# A nanobody against an acyl-CoA thioesterase

A phenylalanine on one of the target's helices stood at the centre of this site, with a loop on one side and a beta strand on the other. The target was an acyl-CoA thioesterase from a Myxococcales bacterium, and the binder was a nanobody.

The target sequence: MPFVHPMQVRFADTDAQGHMYFANYLTFCDEALAAYMRHIGVPWQALVESGVDMFYRGAKCDYRGSATFEETVSIETRISRIGESSVTSSYVMRDAAGEVLAEAELTSVCVDPKTRQKVRVPDALRDAVAGFEGTP

The starting nanobody: QVQLQESGGGLVQPGGSLRLSCIASGRGVSSLALGWFRQVPGKERTFVSGIDKNGIIEYYVNSVKGRFTISRDRAKNTVYLQMNSLKPEDTAVYYCAAEDRSRRGYYWGQGTQVTVSS

Computed backbone of the complex, before any changes:
């Protein structure tokens, strides 16, 4: 079963016509990934406590339609690939009718927060993702 | 106050390429997502492509995916839209845009015409 996170489009997410700003899709992806991480037992707090931080290295978002104020969207979320120091997450955002609004793929890099040097993706995360997704 | 100035529009044949540029200026503009919208006469402006403040997250409307590439030079506060494999349906006035959250809208440039025809 894929992980799906519901989110309501808030007033602050939208312009005067009630359409979500294009940049807010990243914010929604961030929230969905945080929920995914809690679901697999490796919340962001656990990564921080292990001395690892993550930063976006690149992303592509394929925008098909606009989410609107107070609409609840569903964000299907998975971790699709884990490299030595990188994590790729994939998202499909749908409206209430099930129509795709956006698709995104984001790549993050694990770093030591003090030195900013790349570090290996923690085994706790690798194991949790493998247990939930199979081997990505 | 954010100001946006586009350039690079023109007439091209189907399959051709153009590169649009937008110079952004004003307080706080380096912290804003920037993008491109387009408008066909008699219709609303529609989203084309956007890029986050750091130049890392790229957004595309599905119809331009794989043909258009957005990029950002943060030092020059300039956003570019490389438009390849142009089609007649890409004909529009292209507007550079920056978020204006204080008025729940966008700052807009004056627009640059792109015409794709044989």
């Amino acid at each position: 079963m894929p992980f799906v996170h519901p989110m309501q489009v808030r007033f602050a997410d939208t312009d005067a016509q009630g359409h979500m700003y294009f940049a807010n899709y990243l914010t929604f992806c961030d929230e969905a990934l945080a929920a995914y991480m809690r679901h697999i037992g490796v919340p962001w707090q656990a990564l921080v406590e292990s001395g690892v931080d993550m930063f976006y290295r690149g992303a592509k978002c394929d925008y098909r339609g606009s989410a609107t104020f107070e609409e609840t969207v569903s964000i299907e979320t998975r971790i699709s690939r884990i490299g030595e120091s990188s994590v790729t997450s994939s998202y499909v955002m749908r409206d209430a009718a099930g129509e795709v609004l956006a698709e995104a793929e984001l790549t993050s890099v694990c770093v030591d927060p003090k030195t900013r040097q790349k570090v290996r993706v923690p085994d706790a995360l690798r194991d949790a993702v493998a247990g939930f997704e199979g081997t990505p | 106050q954010v100001q946006l100035q586009e350039s690079g529009g023109g007439l091209v044949q189907p399959g051709g390429s153009l590169r649009l540029s937008c110079i952004a200026s004003g307080r706080g503009v380096s912290s804003l997502a920037l993008g491109w919208f387009r408008q066909v006469p008699g219709k609303e402006r529609t989203f084309v492509s956007g890029i986050d403040k750091n130049g890392i997250i790229e957004y595309y409307v599905n119809s331009v995916k794989g043909r258009f590439t957005i990029s950002r030079d943060r030092a020059k506060n300039t956003v570019y839209l490389q438009m390849n494999s142009l089609k007649p349906e890409d004909t529009a006035v292209y507007y550079c845009a920056a978020e204006d959250r204080s008025r729940r809208g966008y700052y807009w440039g004056q627009g640059t015409q792109v015409t794709v025809s044989s």

All structures and outcomes here came from computational prediction, and real binding may differ. Numbering ran sequentially along each chain, without an antibody scheme. Each mutant was made from the best design so far, which I'll call the parent sequence.

## CDR2 and the target's strand

Let's begin with G50L/I56M. Binder G50 grazed that phenylalanine, F22, while I56 lay against target Y56, R57 and G58 and paired its backbone with A59. With these replacements, the nanobody was predicted to bind far less strongly. No reliable complex emerged, but leucine may have needed more room than glycine's position offered.

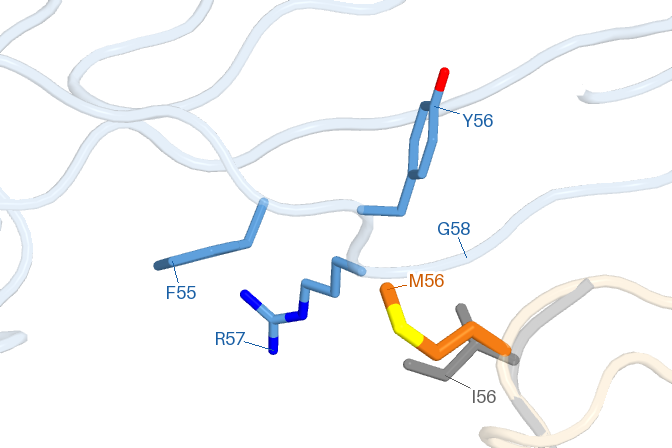
I56M overlaid on the parent's pose, with the old side chain gray, the new one orange, and target F55, Y56, R57 and G58 blue. Each close-up shows one of several predicted models, with close polar atoms joined by dashes; the text goes by what most predictions agree on, which may be fewer bonds.

Next came G35Y/I57V/E99D. Binder G35 brushed target F22, I57 rested on L26, Y56 and A59, and E99 leaned on Y21. Predicted binding was severely impaired, and the nanobody's placement became uncertain. Crowding by tyrosine or the reduced reach of valine and aspartate could have been responsible.

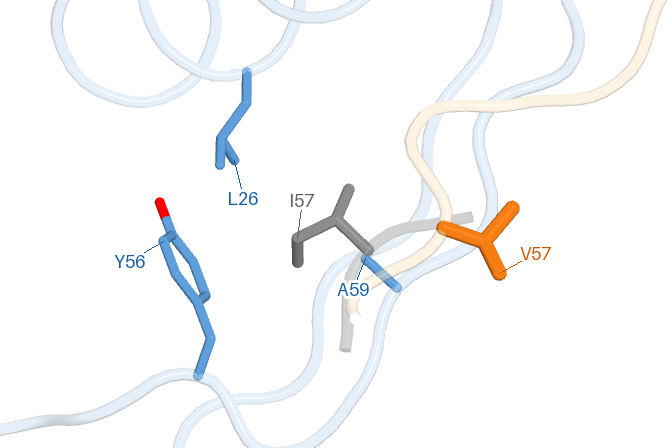
I57V on the parent's pose, beside target L26, Y56 and A59.

In A33N/G35V/I57W, binder A33 and G35 had bordered target F22, and I57 had covered the patch around L26. The modelled complex was much weaker. Yet asparagine and valine both met F22, and tryptophan added target C29 and L106. Binder R101 did lose its hydrogen bond to the target's A12 backbone, and burying polar asparagine may have been costly, but the contacts explained little.

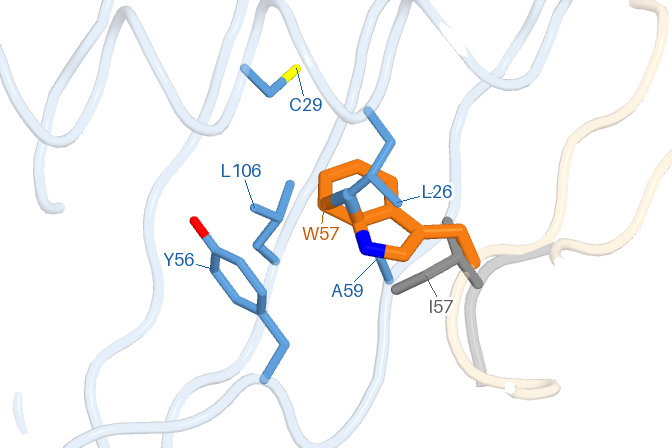
I57W among target L26, C29, Y56, A59 and L106.

## Between the strand and the Y21 loop

Now consider E58T/Y106R. Binder E58 made backbone hydrogen bonds with target A59 and C61, and Y106 sat against target Y21. Expected binding went down sharply, with no dependable arrangement to inspect. Threonine generally suits strands, so I'd tentatively suspect the lost aromatic ring.

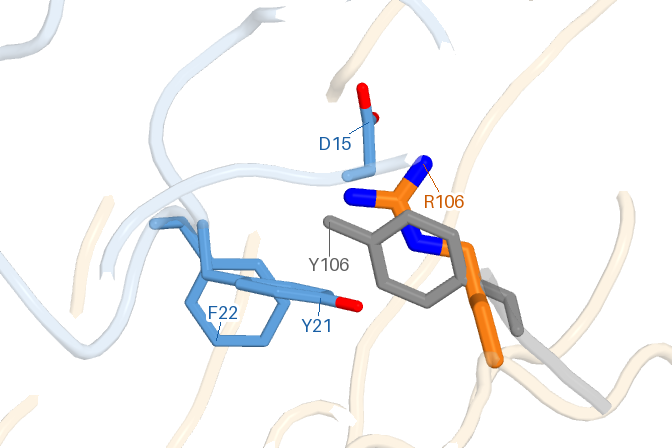
Y106R on the parent's pose, near target D15, Y21 and F22.

G50L/G105N replaced two binder glycines, the first skimming target F22 and the second hydrogen-bonding through its backbone to Y21. This mutant was predicted to grip far less firmly than the parent sequence. Its contacts were unresolved, though the recurrence of G50L fitted the idea of crowding.

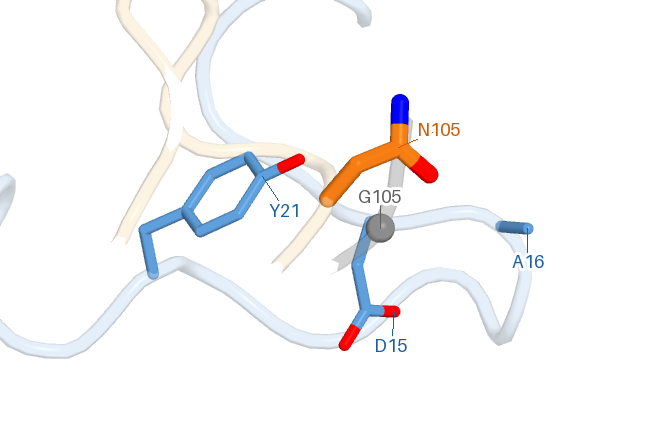
G105N on the parent's pose, near target D15, A16 and Y21.

What about Y59R/Y106R? Binder Y59 touched target F22, A23 and C61 and hydrogen-bonded to the A23 backbone, while Y106 met Y21. In the prediction, the pair appeared to compromise binding. The nanobody adopted a different pose, with R59 against target F11 and F69 and hydrogen-bonded to T14 and D15, and R106 beside the like charge of target R10. Arginines probably suited the original nonpolar surfaces poorly.

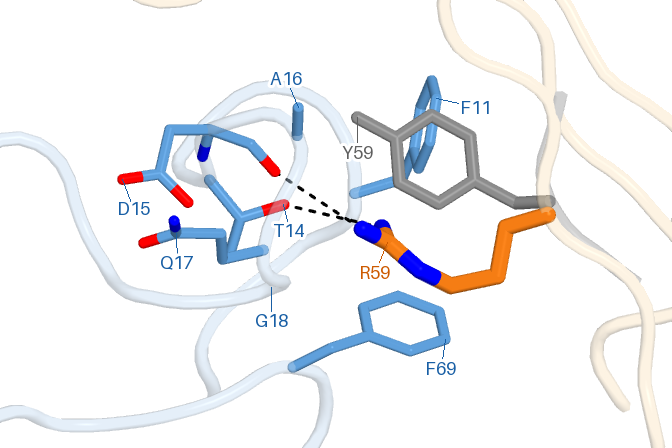
Y59R, with the parent overlaid on the new pose, near target F11, T14, D15 and F69.

## CDR3 and the target's loop

In L34Y/G50A/R101I, binder L34 and G50 had scarcely reached target F22, whereas R101 lay on Y21 and hydrogen-bonded to N24 and the A12 backbone. So edited, the nanobody was expected to bind much less strongly. It could not be placed reliably. Isoleucine cannot supply arginine's side-chain hydrogen bonds, which was one possible cause.

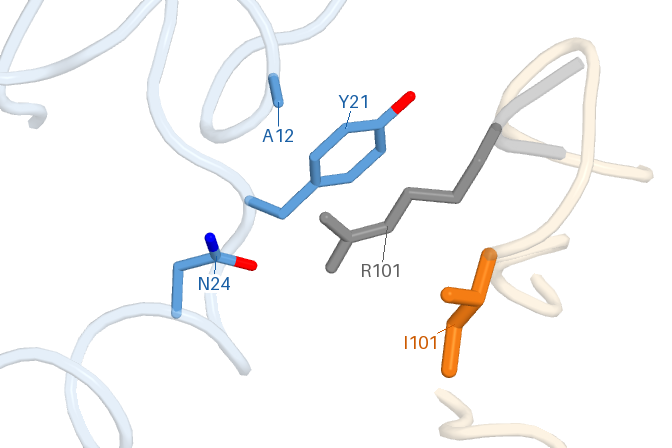
R101I on the parent's pose, with target A12, Y21 and N24.

D100L/R104Y/G105W lay entirely within CDR3. Binder D100 grazed target Y21, and the G105 backbone bonded to it. R104 nestled against target F11, D15 and A16, hydrogen-bonding to T14, D15 and A16. Computed binding was greatly impaired, leaving no trustworthy geometry. Arginine can donate to several loop oxygens at once, which tyrosine probably could not imitate.

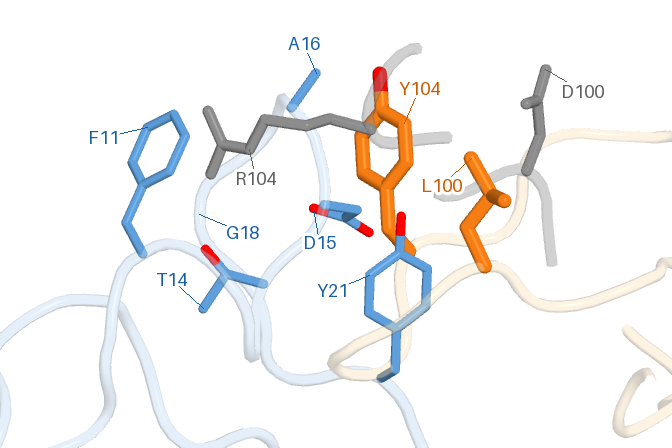
R104Y and D100L on the parent's pose, near target F11, T14, D15, A16 and Y21.

## The strand and the neighbouring helix

With I56D/I57L/Y106R, the old binder residues had rested on target Y56 through G58, the L26 patch and Y21, respectively. The predicted complex was far weaker, and its structure doubtful. Two new charges at packing positions may have hurt, and every mutant containing Y106R had now fared worse.

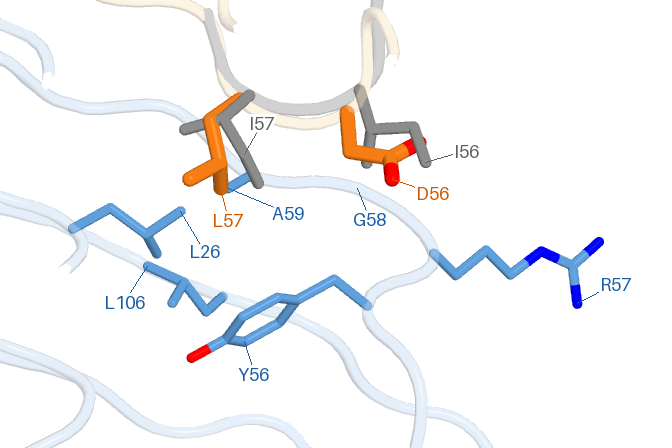
I57L and I56D on the parent's pose, near target L26, Y56, R57 and A59.

Then came I56F/E58M/G105M. All three original residues made backbone hydrogen bonds, the first two to the target's strand and the third to its Y21. Predicted binding fell steeply, with no convincing docking. Such bonds can survive side-chain changes in principle, so the cause remained unclear.

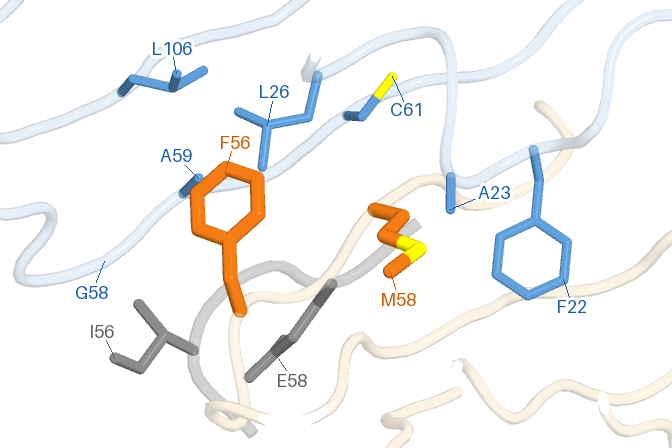
E58M and I56F on the parent's pose, near target F22, L26, A59 and C61.

I57W/Y59W changed the binder isoleucine on target L26, Y56 and A59, and the tyrosine on F22, A23 and C61. It yielded a nanobody predicted to grip more firmly. Binder W57 touched target L26, C29, A59 and L106. W59 kept the tyrosine's packing partners, added L26 and hydrogen-bonded to the backbone of F22 instead of A23. The larger rings plausibly filled the hydrophobic space between helix and strand better. This mutant became the parent sequence.

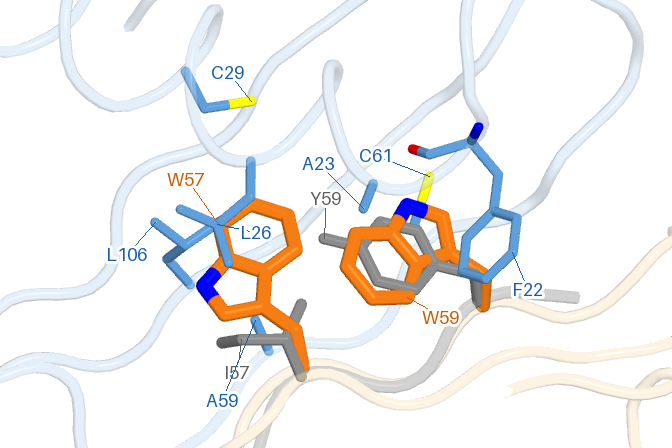
Y59W and I57W against target F22, A23, L26, C29, A59, C61 and L106.

On that background came G50M/I51L/E99Y. Binder G50 and I51 only brushed target F22, and E99 lay against Y21. The replacements appeared to compromise modelled binding badly, and no clear pose formed. Alanine, leucine and methionine at binder position 50 had all accompanied losses, suggesting little room there, although none was tested alone.

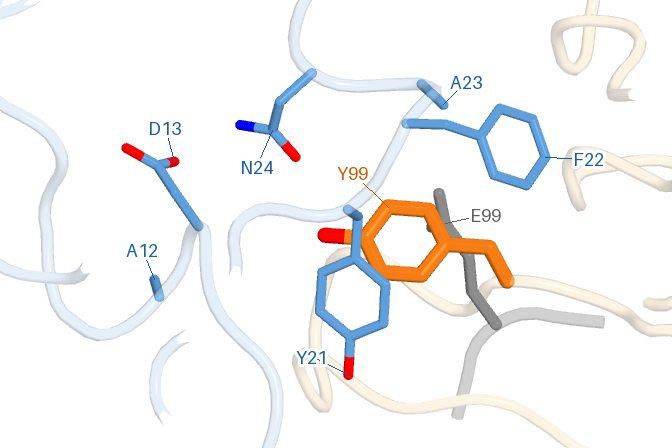
E99Y on the parent's pose, near target A12, Y21, F22 and N24.

## Around F22 and its neighbours

Take L34Y/W57I/G105T. Binder L34 skimmed target F22, W57 covered L26, C29, A59 and L106, and G105 bonded through its backbone to Y21. This nanobody was predicted to bind far more strongly, and it became the parent sequence, carrying W59 along.

Binder Y34 still hardly touched the target, T105 kept the backbone bond, and the restored I57 met target L26, Y56 and L106. Binder W59 gained target Y25 and D62 while giving up A23 and its hydrogen bond to F22, and binder Y60 gained target K60. The interface may have settled into a better fit, though no single replacement could take the credit. Tryptophan at binder position 57 was evidently dispensable.

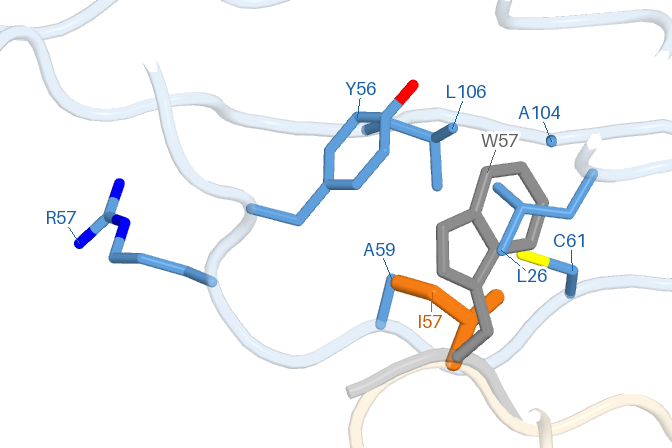
W57I beside target L26, Y56, A59 and L106.

In D52Y/I56V/W59F, binder D52 had touched target L26, and I56 had met Y56 and paired with A59. W59 had spanned target F22, Y25, L26, C61, D62 and M93. Expected binding was heavily impaired, and the new contacts could not be trusted. Phenylalanine may have underfilled that broad pocket, or tyrosine crowded its rim.

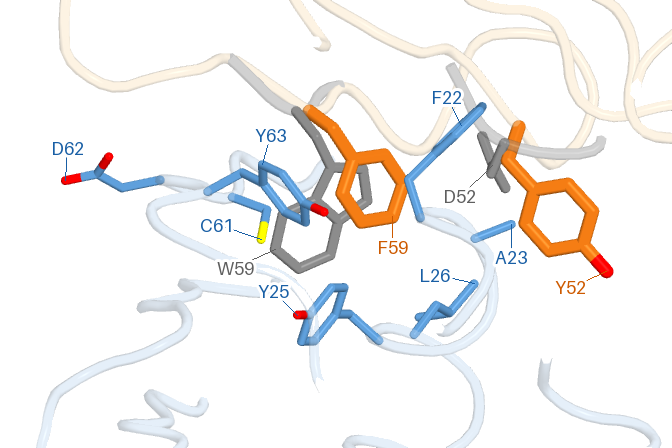
W59F and D52Y near target F22, Y25, L26, C61 and D62.

Y34L/R104N altered the binder tyrosine grazing target F22 and the arginine hydrogen-bonded to F11, T14, D15 and A16. The computed complex was much weaker, with no settled orientation. Asparagine was probably too short to span that loop, although reverting position 34 may also have mattered.

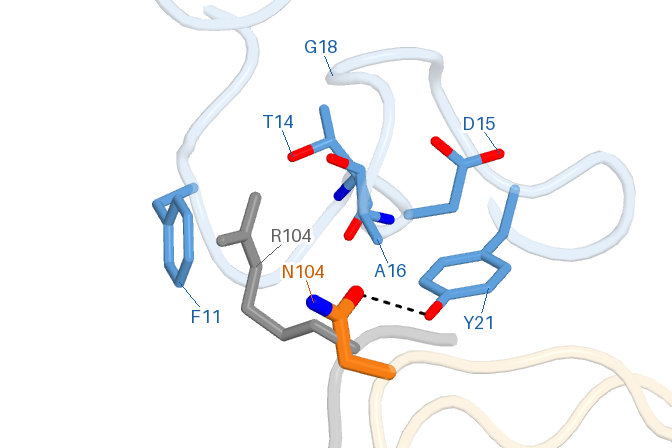
R104N near target F11, T14, D15 and A16.

In A33G/Y34V, both binder residues had lightly touched target F22, and A33 also A23. Predicted binding went down a long way. Both replacements still brushed F22, but binder D52 lost target L26 and binder I57 lost L106. I'd infer that these CDR1 positions supported CDR2 indirectly.

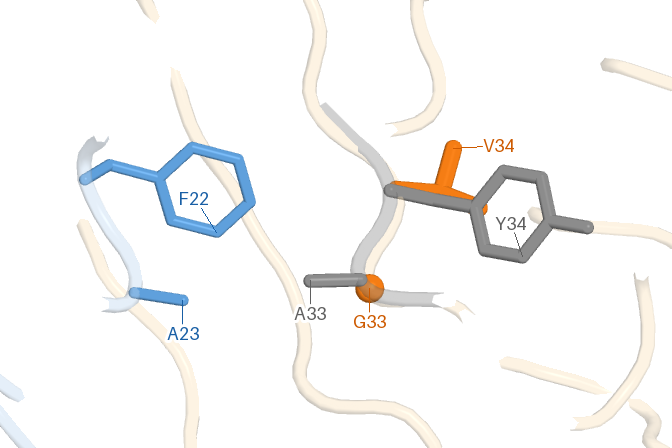
A33G and Y34V near target F22 and A23.

## The interface as a whole

The best design overall carried L34Y/Y59W/G105T. It was predicted to bind far better than the start, with a confidently modelled interface.

Its sequence: QVQLQESGGGLVQPGGSLRLSCIASGRGVSSLAYGWFRQVPGKERTFVSGIDKNGIIEWYVNSVKGRFTISRDRAKNTVYLQMNSLKPEDTAVYYCAAEDRSRRTYYWGQGTQVTVSS

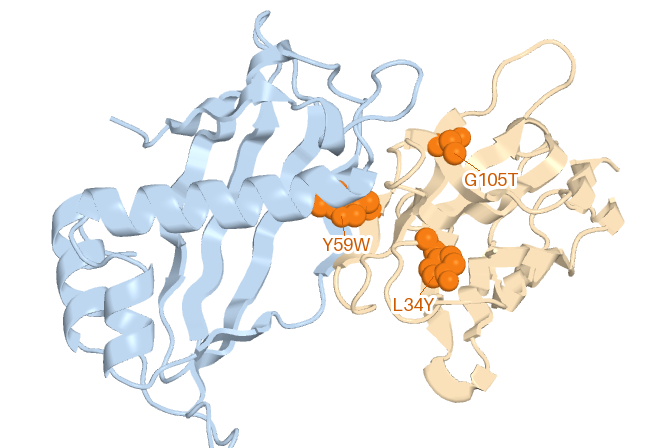
The final complex, with the target pale blue, the binder pale orange and side chains differing from the start as orange spheres.

So what did this target want? The predictions favored a binder strand whose positions 56, 58 and 60 paired with the backbone of target A59, C61 and Y63, beside a salt bridge from binder K65 to target D62. They favored tryptophan at binder position 59 and isoleucine at 57 over the hydrophobic surface around target F22 and L26. At the loop, they favored the long hydrogen-bond donors R101 and R104, with binder E99 and Y106 against target Y21. Binder Y34 and T105 belonged to the best combination, though their separate contributions were unknown.

The predictions disfavored mutants that enlarged binder G35 or G50, shrank positions 33 and 34, removed arginine 101 or 104, or put arginine at 59 or 106. Since every mutant combined replacements, those warnings applied most securely to the combinations tried.